# Fitting a nanobody to the helices of ribosomal protein bS20

Let's begin with the surface our nanobody covers. It belongs to bS20, a protein of the bacterial small ribosomal subunit, and it is almost entirely helical, with hydrophobic side chains lying among lysines and arginines. Every structure and binding outcome here is predicted by computation, and none is measured.

Here is the target: MANHKSALKRNRQAAVRNARNTHIRSTMRSLVKMVRVAAASGNQEEAKTALDRAVPYIDKAATKGVIHKATASRKISRLVKLVNTVG

And here is the starting nanobody: DVQLVESGGGLVQPGGSLRLSCAASGRLTRDTVLGWFRQAPGKEREFIGAIMWSGSFTYYAVSEKGRFTISRDNSKNTLYLQMNSLRPEDTAVYYCAAFYLNPGDLNPVIDVYWGQGTLVTVSS

Modelled complex:
């Protein structure tokens, strides 16, 4: 019975971590979408602003282990390239 | 394949409020991004803000100072822009737009659809 209570505690803690990771991932994806939308609208300044909001969050996702650091670097590089094509 | 029709524009006094509507007819997906823009005479089109059609994420331009609120009503397939504390500088044609996205970070937006615009005039 003690092992049952310990297993329930571990399951609850895993659920909390999964919810946090899901939220971080979802928010990161939304901010990346805003960079793409701002770029598509043709406004260089708004695209740069959206990028400036997205980059710290992509880095946060990597720091928290939601994505690999190499993945974060590639996402940032590709978004910078996209923003530089605006105008 | 969407048609967007803005409404609710008109003449309003400084300090007043106005709610714009953007009725969408056609298919909206959970990943479609709807946005509000405006264009004053002789100026470039200005981004106001956007919302994911799912409602999970709302984004406002940095220049937005909290006077405008974007919302949606799924039952009416309608996007709203609530504008408060209006000033003469807010005089513009207001547009809604729908952005359909391809998968992937660098893939271009598939399609952008624009409404016809609704005129807001803020004057004494």

We number residues sequentially along each chain, without an antibody numbering scheme. All three binding loops, CDR1, CDR2 and CDR3, meet the target, as does part of the framework. Replacements are always in the binder, and each mutant is built on and compared with the best design so far, which we call the parent.

## Y59->K

We start in CDR2, where Y59 lies against target L31, M34, A50 and R53 and hydrogen-bonds to that arginine. As a result of Y59->K, a great deal of predicted affinity is lost. The mutant has no reliable placement on the target. Presumably lysine both gives up the ring's packing and brings a positive charge close to target R53.

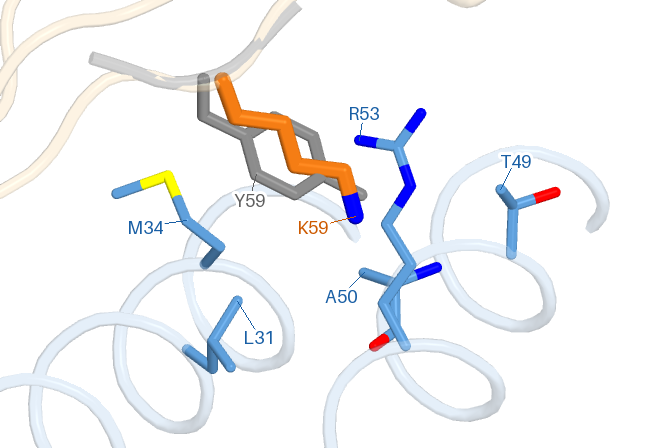
Y59->K overlaid on the parent's pose, with the old side chain gray, the new one orange, and target L31, M34, A50 and R53 blue. Dashes in these pictures mark polar contacts in a single prediction; the text counts only contacts that most of the models share.

## Y59->K and D105->K

Now pair that replacement with D105->K in CDR3, where the aspartate forms a salt bridge with target K75. The predicted verdict: a badly impaired binder. Again there is no trustworthy pose. Reversing a charge beside a lysine looks unfavorable, but Y59->K already does great harm alone.

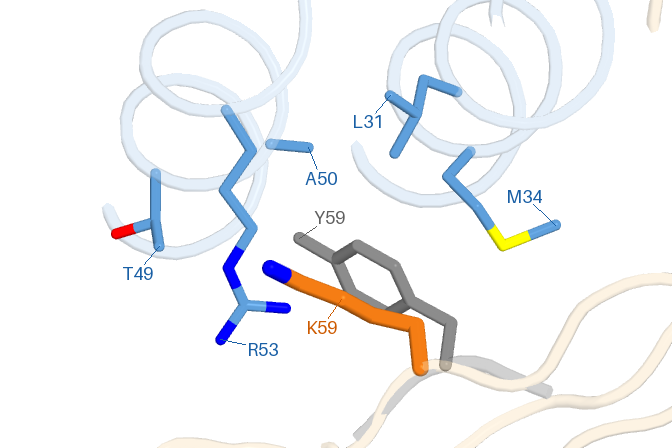
Y59->K from this mutant, overlaid on the parent's pose near target L31, M34 and R53.

## M52->V and N107->Y

M52, in CDR2, rests against target S30 and K33, while N107, in CDR3, hydrogen-bonds through its backbone to target R36. Basically, M52->V with N107->Y pushes predicted binding upward, and this mutant becomes the parent.

V52 still touches target K33. Y107 keeps the backbone bond and adds packing against target R78 and L82. A broad ring suits those long side chains and may explain the gain, though we cannot separate the two replacements.

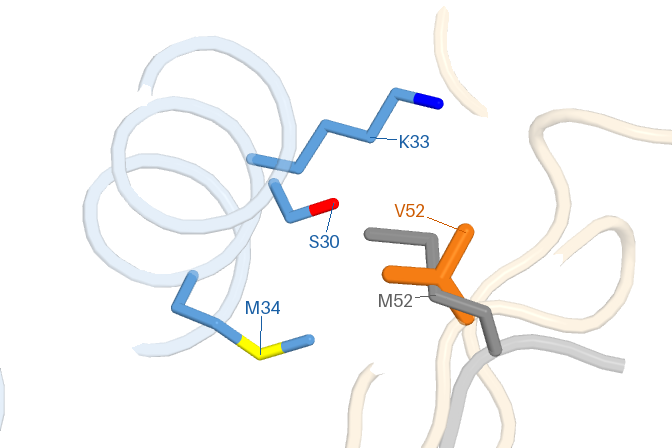
M52->V beside target S30, K33 and M34.

## A50->D and V109->Y

The binder's own A50, in CDR2, contacts target M34, and V109, in CDR3, just grazes target R36. As a result of A50->D and V109->Y, modelled affinity falls sharply. No dependable pose emerges. Burying a carboxylate against methionine could be costly, and so could finding room for the tyrosine.

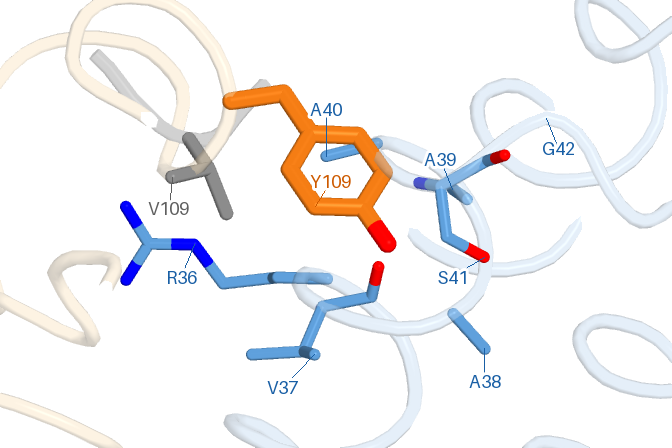
V109->Y overlaid on the parent's pose, along target R36 through G42.

## F57->N and L106->V

F57, in CDR2, covers target S30, L31 and M34, and L106, in CDR3, leans on target K75 and R78. The computed verdict on F57->N with L106->V: a far weaker binder. Its position on the target is uncertain. Both replacements remove nonpolar surface, so lost packing is a reasonable guess.

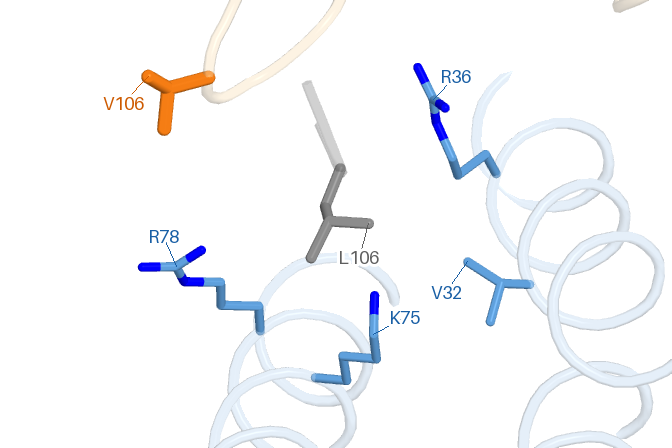
L106->V overlaid on the parent's pose, near target V32, R36, K75 and R78.

## N102->P and I110->V

Both positions are in CDR3. The backbone of N102 hydrogen-bonds to target R36, and I110 makes no consistent contact. Put simply, N102->P with I110->V moves expected binding upward, and we carry both forward.

P102 preserves the bond, V110 meets target A40, and binder L101 gains target V37. Meanwhile, binder D31 loses its salt bridge to target K33, and binder D105 its backbone bond to target R36. Perhaps proline steadies the loop, or valine lets it settle closer.

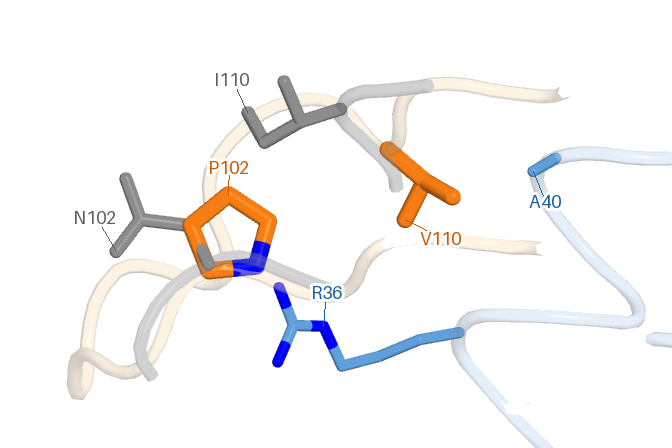
N102->P and I110->V with target R36 and A40.

## P108->L

P108 is another CDR3 residue whose backbone bonds to target R36. As a result of P108->L, predicted affinity is lost. Leucine drops that bond and only brushes target L82. Its neighbors rearrange: D105 gains a salt bridge to target R78, while binder L106 leaves that arginine and bonds to target R36. Proline's rigidity probably helps shape this loop.

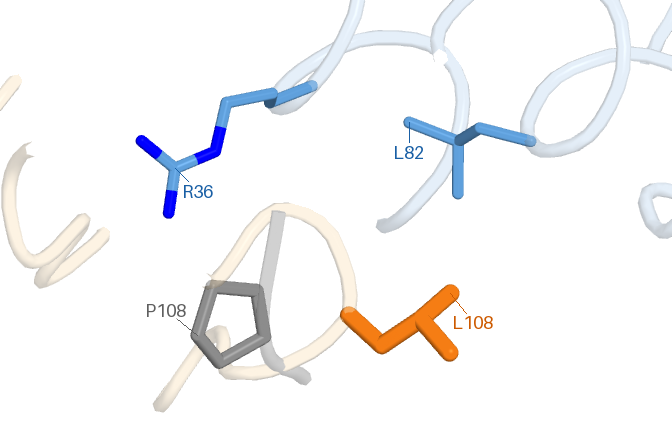
P108->L with target R36 and L82.

## Y59->F and F99->I

Y59->F removes the hydroxyl from a residue that touches target M34 and A50 and hydrogen-bonds to target R53. F99->I changes a CDR3 ring lying on target V37 and A40. The predicted verdict: an impaired binder.

The nanobody shifts, and F59 now meets target K33, M34 and V37 without the hydrogen bond. I99 keeps its partners, but binder V33 loses target M34 and V37. The hydroxyl may help align the binder, although F99->I could also contribute.

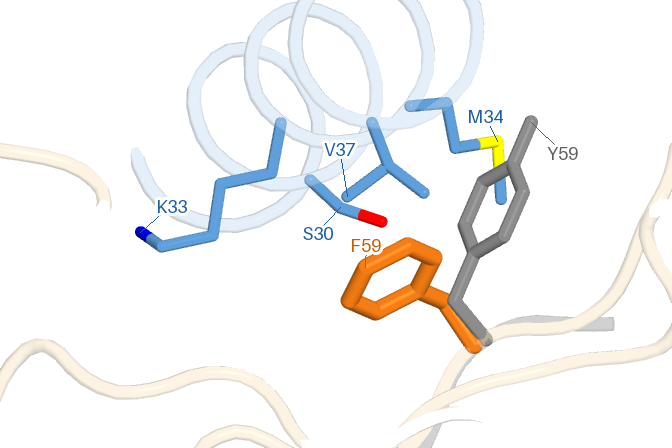
Y59->F near target K33, M34 and V37, with the parent overlaid on the mutant's pose.

## V52->W

Back in CDR2, V52 sits against target S30. Basically, V52->W pushes modelled binding steeply downward. Tryptophan reaches target K33 as well, but binder F57 comes off target L31 and M34, and binder L106 off target R78. The bulky ring seems to make its own contact at the expense of others.

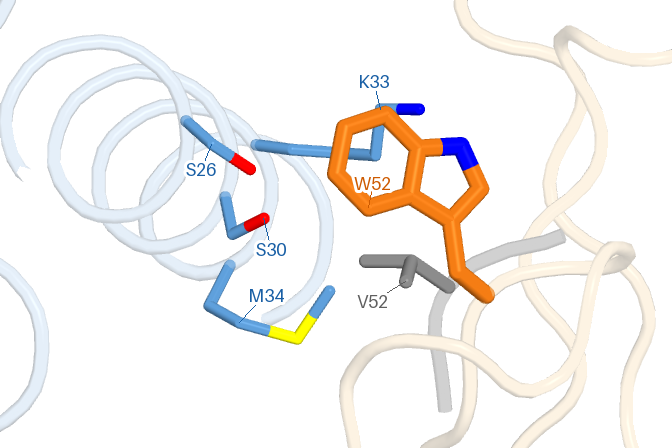
V52->W among target S26, S30, K33 and M34.

## R30->Y and L101->A

R30, in CDR1, hardly reaches target K33, whereas L101, in CDR3, nestles among target K33, R36 and V37. As a result of R30->Y and L101->A, expected affinity drops a long way. The mutant cannot be placed with confidence. We might suspect the gap left by trimming leucine, but neither replacement is tested alone.

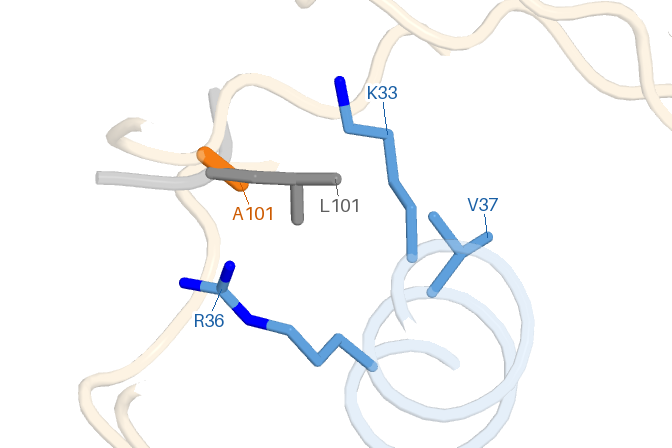
L101->A with target K33, R36 and V37.

## F99->V and L101->Y

Within CDR3, F99 covers target V37 and A40, and L101 touches target K33, R36 and V37. The computed verdict on F99->V with L101->Y: a severely impaired binder.

V99 loses target A40. Y101 hydrogen-bonds to the backbone of target K33 but gives up target V37, and binder P102, L106 and V110 also lose contacts. Shrinking one side chain while enlarging the other probably unseats the loop.

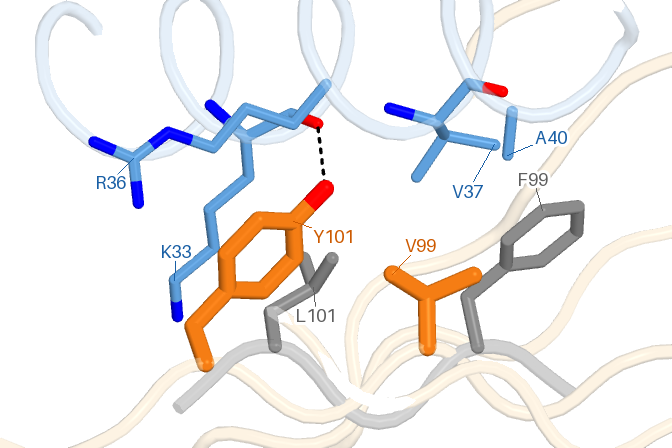
F99->V and L101->Y against target K33, R36, V37 and A40.

## D105->E

In the current parent, D105 of CDR3 makes a backbone hydrogen bond to target R78. In short, D105->E pushes predicted binding upward, giving us a new parent. Glutamate retains that bond and adds a salt bridge to the same arginine. The charge is unchanged, so the likely advantage is the reach of an extra methylene group.

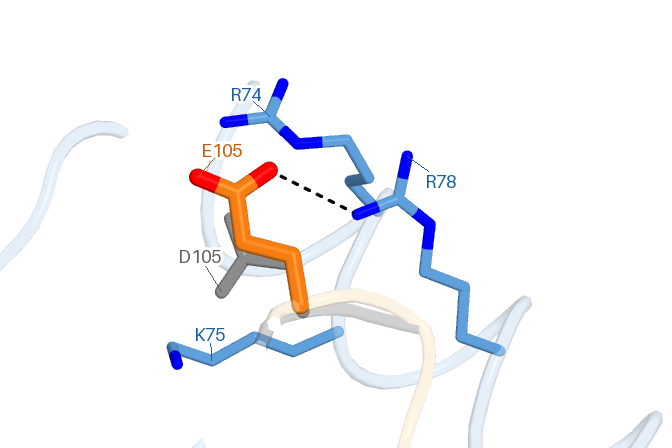
D105->E beside target R74, K75 and R78.

## Y107->S and P108->L

By now Y107 of CDR3 lies against target V32, R36, R78 and L79, and its neighbor P108 bonds to target R36. As a result of Y107->S and P108->L, computed affinity is lost. S107 finds no lasting contact, L108 merely skims target R36, and binder E105 loses its backbone bond. P108->L was unfavorable alone, so we cannot say how much the missing ring adds.

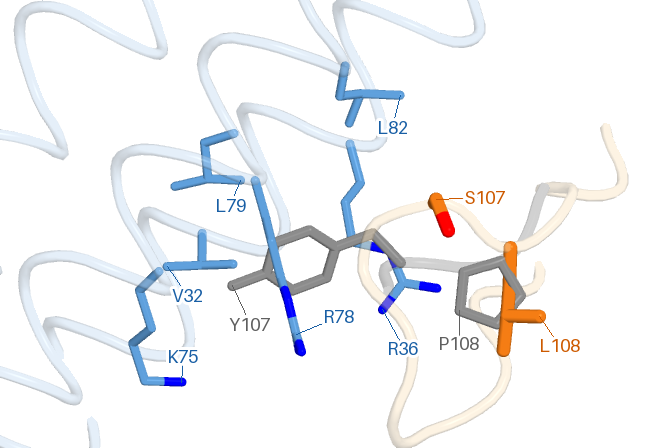
Y107->S and P108->L near target V32, R36, R78 and L79.

## R30->K and P102->V

R30, in CDR1, makes glancing contact with target K33, and P102, in CDR3, has its backbone bond to target R36. The modelled verdict on R30->K with P102->V: a weaker binder.

K30 has no regular partner. V102 keeps the bond, yet binder F99 loses target A40, binder Y107 loses target V32, and binder E105 loses its backbone bond. Those scattered changes suggest a loop loosened without proline, though R30->K may share the blame.

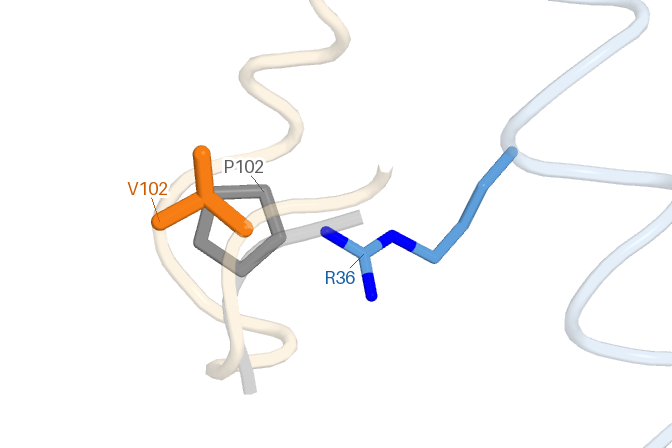
P102->V beside target R36.

## Y59->Q and P102->D

Here Y59 of CDR2 has its original partners, target L31, M34, A50 and R53, and P102 of CDR3 bonds to target R36. Basically, Y59->Q with P102->D sends expected binding far downward.

Q59 touches target M34 and R53 but makes no hydrogen bond. D102 keeps its backbone bond, while binder E105 and P108 lose theirs. Both the missing ring and a more flexible CDR3 are plausible causes.

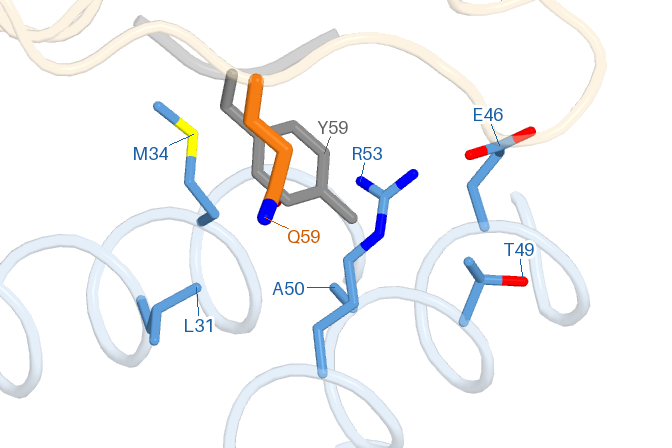
Y59->Q among target L31, M34, A50 and R53.

## L106->W and Y107->W

In CDR3, L106 rests on target R78, and Y107 fits among target V32, R36, R78 and L79. As a result of L106->W and Y107->W, much predicted affinity is lost.

W106 stays on the arginine, but W107 is left with only faint contact to target R36. Binder E105 loses both its salt bridge and its backbone bond. Adjacent tryptophans may simply be too large here.

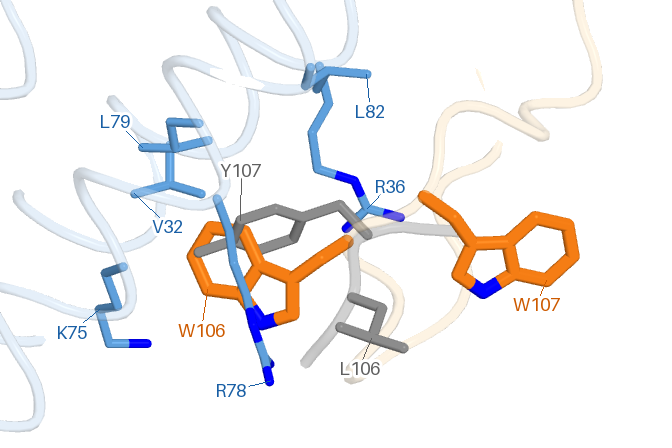
L106->W and Y107->W near target V32, R36, R78 and L79.

## V52->I and Y107->S

V52 of CDR2 lightly touches target S30, K33 and M34, while Y107 holds the site we just saw. The predicted verdict on V52->I with Y107->S: an impaired binder.

I52 presses on target S30 and M34, and binder F57 loses that methionine. S107 makes a backbone bond to target R36 but supplies none of the ring's packing. Crowding in CDR2 and a vacancy in CDR3 could each matter.

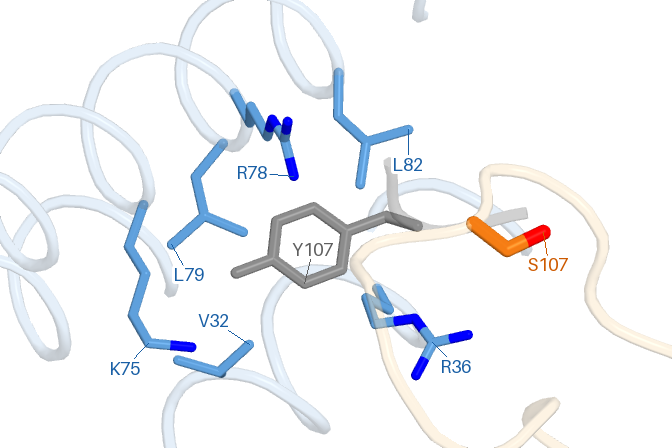
Y107->S with target V32, R36, R78 and L79.

## V52->N and Y59->L

Both positions are in CDR2: V52 grazes target S30, K33 and M34, and Y59 spans target L31, M34, A50 and R53. Put simply, V52->N with Y59->L drives computed binding sharply downward.

N52 hydrogen-bonds to target S30, but L59 keeps only target M34, and binder Y60 loses its backbone bond to target R53. The new polar contact apparently cannot make up for what tyrosine provides.

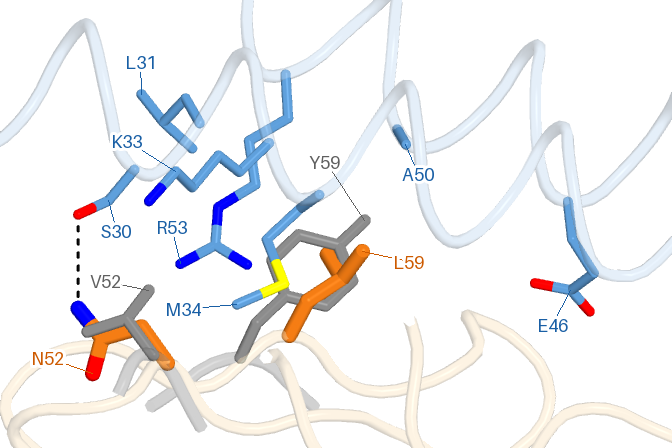
V52->N and Y59->L near target S30, L31, M34 and R53.

## What this target wants

Our best design carries M52->V, N102->P, D105->E, N107->Y and I110->V. It is predicted to bind far better than the start, with a confidently modelled interface.

Here is its sequence: DVQLVESGGGLVQPGGSLRLSCAASGRLTRDTVLGWFRQAPGKEREFIGAIVWSGSFTYYAVSEKGRFTISRDNSKNTLYLQMNSLRPEDTAVYYCAAFYLPPGELYPVVDVYWGQGTLVTVSS

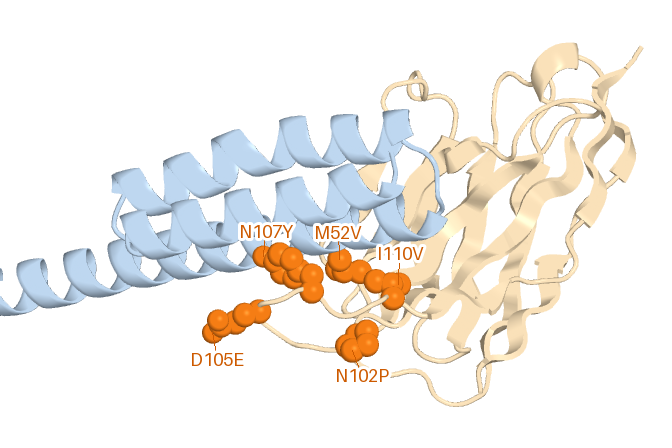
The final complex, with the target pale blue, the binder pale orange, and side chains that differ from the start as orange spheres.

So what should you take away? In CDR2, the predictions favor aromatic residues over target L31 and M34: F57, and especially Y59, which also hydrogen-bonds to target R53. Every mutant without that tyrosine fares worse, although only lysine is tested alone. Beside them, a compact valine suits binder position 52.

In CDR3, they favor hydrophobic F99, L101 and V110 over the patch around target V37 and A40. They also favor prolines at binder positions 102 and 108, whose backbones bond to target R36. Around target R78, the preferred binder residues are E105 for its salt bridge, and L106 and Y107 for packing. Many of these preferences come from paired replacements, and D105->E is the only gain shown in isolation.

The predictions argue against positive charge at binder position 59, tryptophan at 52 or at 106 and 107 together, trimming the main packing residues, and removing the loop prolines. And whenever a replacement gains a contact, look at what its neighbors give up.